Client: The target is an acyl carrier protein from Streptomyces cellostaticus, possibly one domain of it, and the binder is a nanobody. How does the starting design sit on it?
Target: MSVDNVEQPCWDEKFDSVLRQILPELPAVTPEIWDRELRALGLNSVKMVELLLRLETAYGTTLFDDDLDHRHFSTPRTMWDFVARRVNLDAAK
Starting nanobody: QVQLVESGGGLVQAGDSLRLSCAASGRTDGLLLMGWFRQAPGKERERVASIFLYFDMPDYADSVKGRFTISRDNAKRTLYLQMNTLKPEDTAVYYCAAFDRDLRYYWGQGTQVTVSS

Co-folded model of the target and the binder:
Amino acid sequence: MSVDNVEQPCWDEKFDSVLRQILPELPAVTPEIWDRELRALGLNSVKMVELLLRLETAYGTTLFDDDLDHRHFSTPRTMWDFVARRVNLDAAK
Amino acid sequence: QVQLVESGGGLVQAGDSLRLSCAASGRTDGLLLMGWFRQAPGKERERVASIFLYFDMPDYADSVKGRFTISRDNAKRTLYLQMNTLKPEDTAVYYCAAFDRDLRYYWGQGTQVTVSS
């Protein structure tokens, strides 16, 4: 039995911290913001590049490669899914 | 090291068009973002347009949206700013900028754009 399997947000704390460093005016993490368009939350191309670079550092992974697709930047959830997939692929090696 | 050299500035009439060019040279393969900034006398430098180089995904300041278009020619390592329907308030020194994987910004020396009424 795992008592630490309590309700979790859509993404982990590391992702949340980086996201809020780039978009400091984000409201509290609620399901409503998970699928909100990132550009509507204030993400522009400058902030997007900075966000991706900070995520690469935070997770020790490469995000700027051939698999990077504009759809990964649609919402916080899709960006998290991309990051989590990359981290999982790196661990499988 | 990346070097950026702007050209194409000048004096034009309100309503005219002008195309700025920025030639990039040196170690350009690590660049992630390029853009155009401007600074009018007595004002802070402001972003005009930027483009994420992985997808050619542009962003524009509200004041130029619909009038200016950022684009690039990868074969010539050149960034462009097409400026249509110019207004006197567009008068400024325009700077090309680039941002690389090492979190370094590179700036050109600027080109003057003056729009007379």

Consultant: Residues are counted sequentially along each chain shown, not by an antibody scheme. Every structure here is modelled, and every verdict on binding rests on a computed estimate of the interface, not a measurement. In the model, all three CDR loops touch the target. From CDR1, binder Leu32 and Leu33 lie against a helix face that includes target Val46, Val49 and Leu53. In CDR2, binder Phe52 and Phe55 cover a greasy patch around Met48, Phe64, Leu68 and Phe73, while Tyr54 hydrogen-bonds to the backbone of Phe64. Binder Asp59 pairs with target Arg39 and hydrogen-bonds to Ser45. In CDR3, Phe99 and Leu103 both reach Leu53.

Client: The first mutant changes CDR2, where binder Phe55 lies over target Leu68, Asp69, His70 and Phe73. What does p.Phe55Leu do there?

Consultant: It is predicted to stabilize the complex, so this mutant becomes the incumbent. Leu55 touches the same four target residues as Phe55 did, so those contacts don't explain the gain. Nearby, binder Tyr54 now hydrogen-bonds to the backbone of Asp65, and Met57 trades Arg39 for His70. The most that can be inferred is that a smaller greasy side chain is enough at this spot.

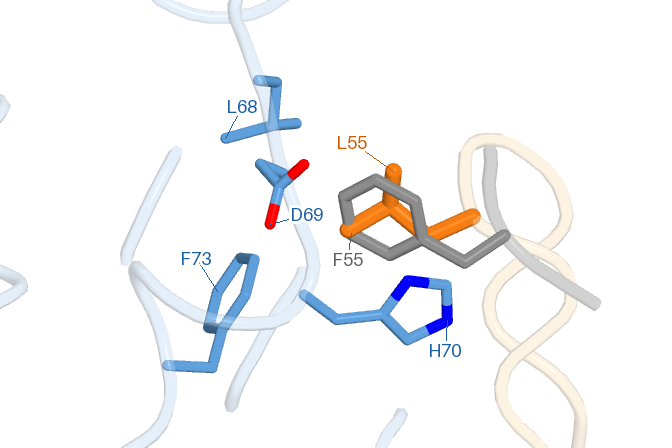
Close-up of p.Phe55Leu, with the old side chain in gray, the new one in orange and target Leu68, Asp69, His70 and Phe73 in blue. In every panel, a dashed line is a polar contact in that particular model; the text follows the consensus of the predictions, so the two can differ.

Client: Binder Ile51 is also in CDR2, but it makes only slight contact with target Ser45. What if it becomes acidic, as p.Ile51Glu?

Consultant: Predicted affinity is lower, and the incumbent stays. Glu51 finds no lasting partner on the target. Two neighboring contacts also disappear: binder Arg47 against Asn44, and the Tyr54 hydrogen bond to the backbone of Asp65. A likely reason is that a charge is placed here with nothing on the target to pair with it.

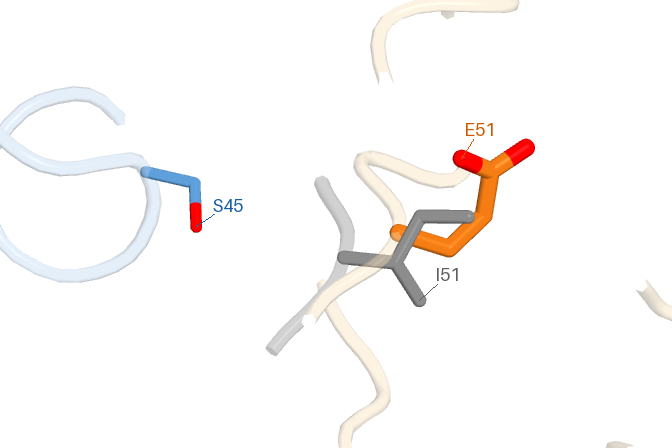
Close-up of p.Ile51Glu beside target Ser45.

Client: Now binder Asp59, at the far end of CDR2. In the incumbent it sits against target Asn44 and Ser45 and hydrogen-bonds to both the side chain and the backbone of Ser45. How does p.Asp59His fare?

Consultant: This mutation is predicted to destabilize the complex, so it is not kept. The nanobody is modelled in a different pose, in which His59 rests on target Leu53 and the Ser45 hydrogen bonds are gone. Histidine is larger and lacks the carboxylate, which may be why the original arrangement isn't held. Because the whole pose moves, comparing single contacts says little more.

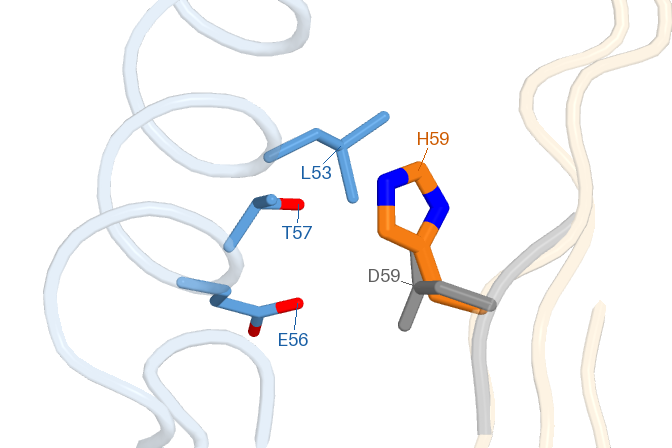
Close-up of p.Asp59His, with the old binder laid onto the new pose and target Leu53, Glu56 and Thr57 drawn.

Client: A gentler swap at the same place, then: p.Asp59Asn, on the incumbent. The size is nearly the same, but the negative charge is gone.

Consultant: The predicted loss of affinity is large, and the incumbent is unchanged. The model can't settle on a placement for this mutant, so there are no new contacts to compare with the old ones. Since asparagine is so close to aspartate in size, the missing charge is the natural suspect, though that is an inference.

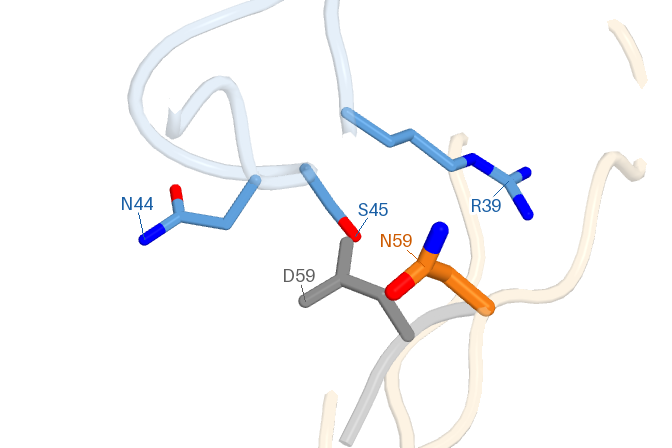
Close-up of p.Asp59Asn near target Arg39, Asn44 and Ser45.

Client: Turning to CDR1, binder Leu32 sits among target Val49, Leu53 and Phe64. Does the larger, aromatic p.Leu32Tyr fit?

Consultant: It leaves predicted affinity about where it was, so the incumbent stays. Tyr32 keeps Val49 and Phe64 but loses Leu53, while binder Phe52 picks up a contact with Ser45. Tyrosine's extra aromatic surface may make up for the lost leucine contact.

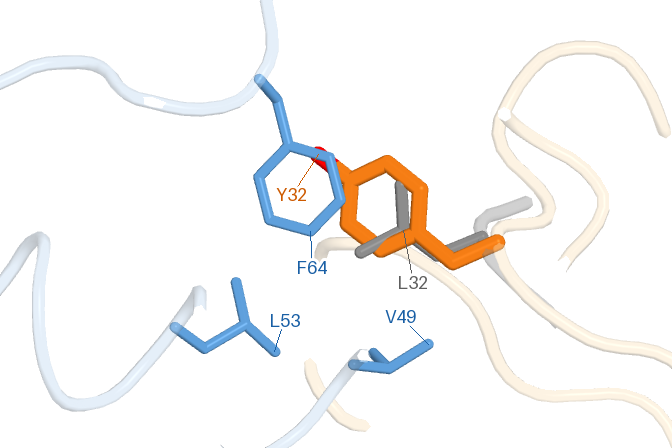
Close-up of p.Leu32Tyr among target Val49, Leu53 and Phe64.

Client: And if the same leucine is trimmed instead, with p.Leu32Val?

Consultant: Predicted affinity falls, and the mutant is set aside. Val32 still meets Val49 and Phe64 but no longer reaches Leu53. The tyrosine mutant loses that contact too without a predicted penalty, so the missing contact can't be the whole story. Valine also brings less greasy surface, which probably adds to the loss.

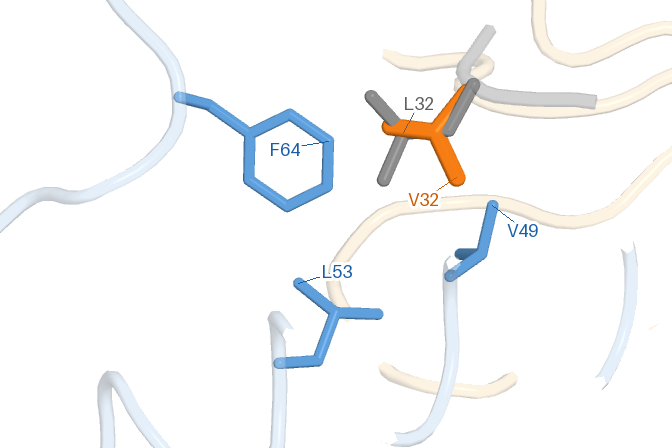
Close-up of p.Leu32Val among target Val49, Leu53 and Phe64.

Client: What about cutting it back further, to p.Leu32Ala?

Consultant: This too is predicted to destabilize the complex, and the incumbent holds. Only Val49 is still in contact with residue 32. Farther away, binder Tyr54 loses its hold on Asp65, and a salt bridge between binder Arg101 and target Glu56 disappears. Alanine is probably too small to fill the space leucine occupied.

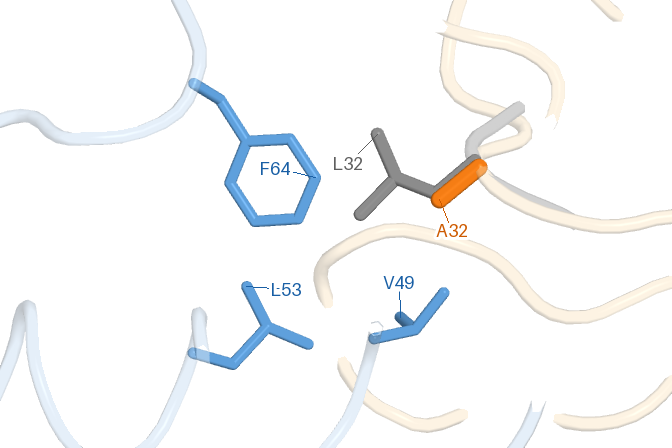
Close-up of p.Leu32Ala among target Val49, Leu53 and Phe64.

Client: Then p.Leu32Ile keeps the size and the greasy character, and changes only the branching. Is that close enough?

Consultant: Not according to the prediction: affinity is lower, and the incumbent remains. Ile32 touches Val49 and Phe64 but not Leu53, the same pattern as valine and tyrosine. Size can't explain this one, so the shape of the side chain may matter, but the contacts alone don't settle it.

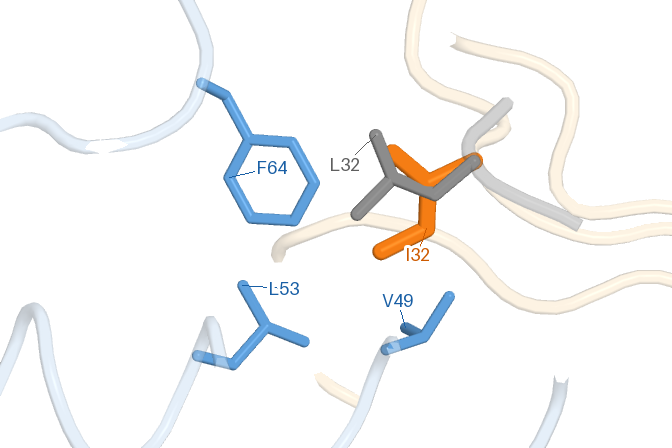
Close-up of p.Leu32Ile among target Val49, Leu53 and Phe64.

Client: Binder Phe52 in CDR2 looks central. In the incumbent it touches target Met48, Val49, Leu52, Phe64, Leu68 and Phe73. Does a bigger aromatic, p.Phe52Trp, cover more?

Consultant: The mutation is predicted to destabilize the complex strongly, and it is dropped. No dependable placement emerges from the model, so its contacts can't be read. One inference is that a side chain already enclosed by six target residues has little room to grow.

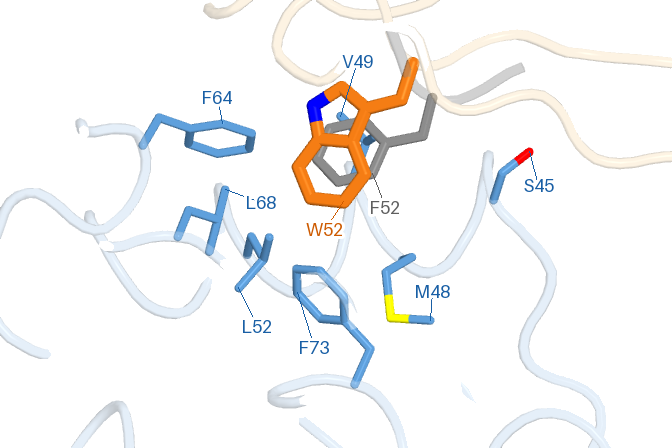
Close-up of p.Phe52Trp near target Ser45, Met48, Val49, Leu52, Phe64, Leu68 and Phe73.

Client: Next door, binder Tyr54 lies on target Phe64, Asp65 and Leu68 and hydrogen-bonds to the backbone of Asp65. The mutant p.Tyr54Phe gives up the hydroxyl, and the hydrogen bond with it. What happens?

Consultant: It is predicted to stabilize the complex, and it becomes the new incumbent, now carrying Leu55 and Phe54. The ring keeps all three target neighbors, and only the hydrogen bond is lost. Perhaps the hydroxyl gains less from that bond than it pays for leaving water.

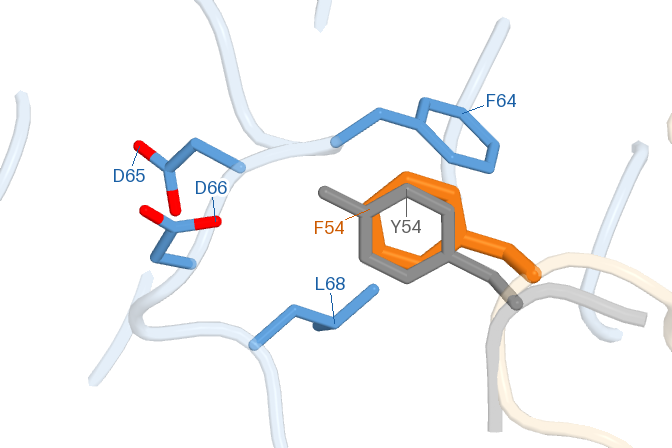
Close-up of p.Tyr54Phe near target Phe64, Asp65, Asp66 and Leu68.

Client: Back to binder Asp59 on this new incumbent, where it again forms a salt bridge with target Arg39 and still hydrogen-bonds to Ser45. Can the longer, neutral p.Asp59Gln stand in?

Consultant: Predicted affinity is far lower, so the incumbent keeps its aspartate. Gln59 only grazes Ser45, and the salt bridge and hydrogen bonds are gone. Binder Phe52 shifts as well, losing Leu52, Phe64 and Phe73. Glutamine is polar but uncharged, so it can't replace the pairing with Arg39.

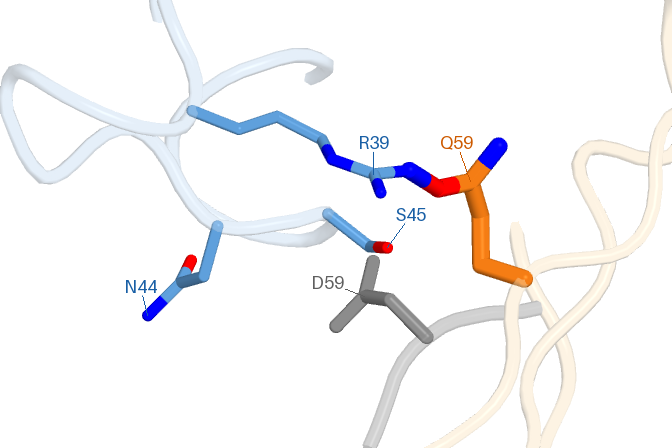
Close-up of p.Asp59Gln near target Arg39, Asn44 and Ser45.

Client: In CDR3, binder Leu103 touches only target Leu53, with Glu50 and Arg54 close by. What does p.Leu103Arg do with one acidic and one basic neighbor?

Consultant: It is predicted to stabilize the complex and becomes the incumbent. Arg103 stays against Leu53 and adds a salt bridge to Glu50, although it also sits near the like charge of Arg54. The likely reading is that the attraction outweighs the repulsion.

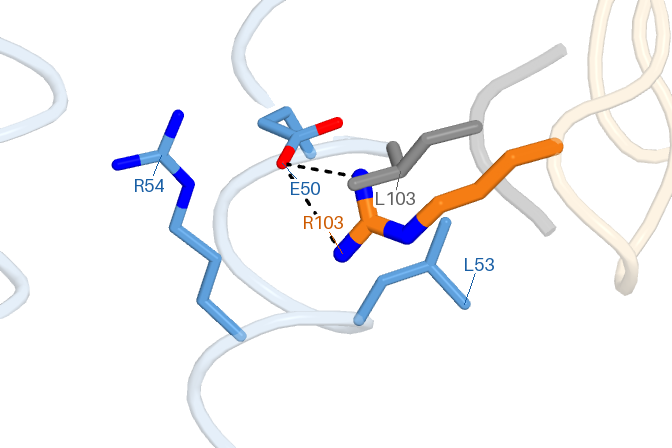
Close-up of p.Leu103Arg near target Glu50, Leu53 and Arg54.

Client: Its neighbor, binder Asp102, makes no lasting contact with the target. Does p.Asp102Ser matter?

Consultant: Hardly: predicted affinity is essentially unchanged, and the incumbent stays. Ser102 makes no lasting contact either, which fits a side chain that takes no direct part in the interface.

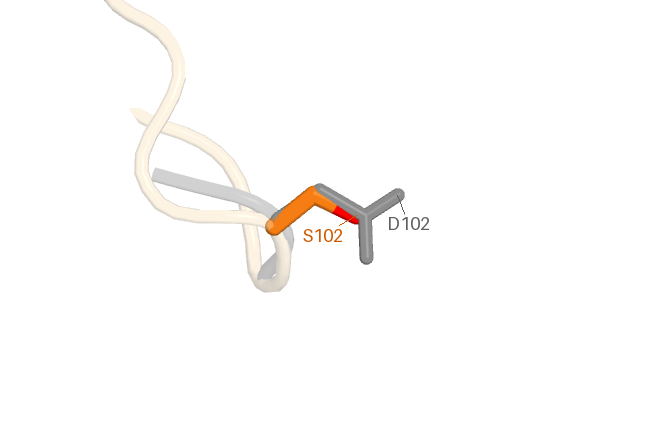
Close-up of p.Asp102Ser, with no target residue near enough to be drawn.

Client: Also in CDR3, binder Phe99 rests on target Val49 and Leu53. Is the aromatic ring needed, or does p.Phe99Leu serve?

Consultant: The model sees no real difference, so the incumbent is retained. Leu99 holds Val49 and exchanges Leu53 for Glu50, while binder Tyr105 gains a hydrogen bond to Glu50. The gains and losses may roughly cancel, and a greasy side chain without a ring appears sufficient.

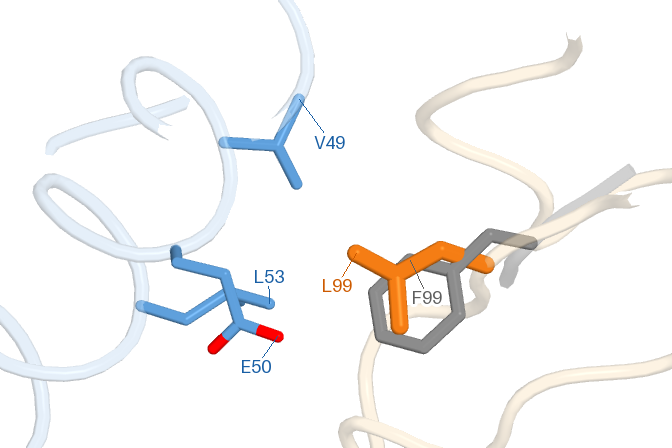
Close-up of p.Phe99Leu near target Val49, Glu50 and Leu53.

Client: At binder Phe52 again, what does a small polar side chain do, as in p.Phe52Asn?

Consultant: The complex is predicted to be destabilized by a wide margin, and the mutant is rejected. Asn52 touches only Ser45, and all six of the target residues Phe52 covered are left without it. A short polar side chain is a poor match for a mostly greasy pocket.

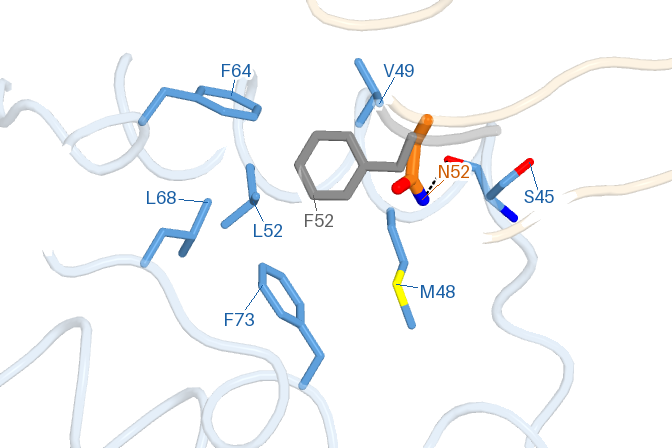
Close-up of p.Phe52Asn near target Ser45, Met48, Val49, Leu52, Phe64, Leu68 and Phe73.

Client: And binder Asp59 with a greasy replacement, p.Asp59Leu?

Consultant: Predicted affinity drops sharply, and the incumbent stands. Leu59 still lies against Arg39 and Ser45, but it can't form the hydrogen bonds to Ser45. Binder Phe52 also loses Leu52, Phe64 and Leu68. Contact alone seems not to be enough here, since leucine offers neither charge nor polarity.

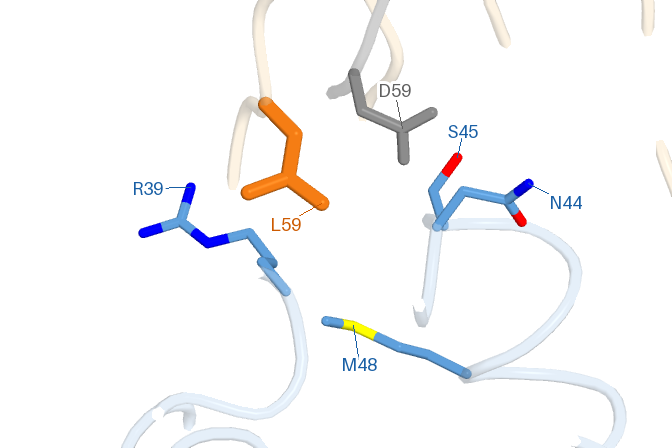
Close-up of p.Asp59Leu near target Arg39, Asn44, Ser45 and Met48.

Client: Which design is the overall best, then?

Consultant: The one carrying p.Phe55Leu, p.Tyr54Phe and p.Leu103Arg together. Its predicted affinity is far higher than the starting design's, though the modelled interface earns only moderate confidence.
Final nanobody: QVQLVESGGGLVQAGDSLRLSCAASGRTDGLLLMGWFRQAPGKERERVASIFLFLDMPDYADSVKGRFTISRDNAKRTLYLQMNTLKPEDTAVYYCAAFDRDRRYYWGQGTQVTVSS

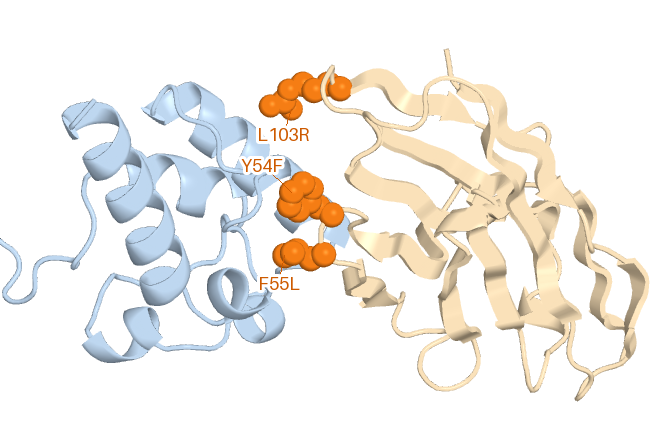
The whole final complex, with the target in pale blue, the nanobody in pale orange and the side chains that differ from the start as orange spheres.

Client: What does this target want from a binder?

Consultant: The predictions favor a greasy center with a few well-placed charges at its edge. Position 52 carries much of the interface and favors phenylalanine: tryptophan and asparagine both cost a great deal. Position 59 favors aspartate, facing Ser45 and Arg39, since histidine, asparagine, glutamine and leucine all lower predicted affinity. Position 32 favors leucine, tolerates tyrosine, and does worse with valine, isoleucine or alanine.

Around Phe64 and Leu68, phenylalanine at 54 and leucine at 55 are favored over the original tyrosine and phenylalanine. Position 99 accepts either phenylalanine or leucine. At 103, arginine can use target Glu50 while still touching Leu53. What to avoid is an unpaired charge at 51, a polar side chain at 52, and the loss of the acid at 59. Position 102 offers little either way, at least with serine. Whether any of these nanobodies really binds remains unknown.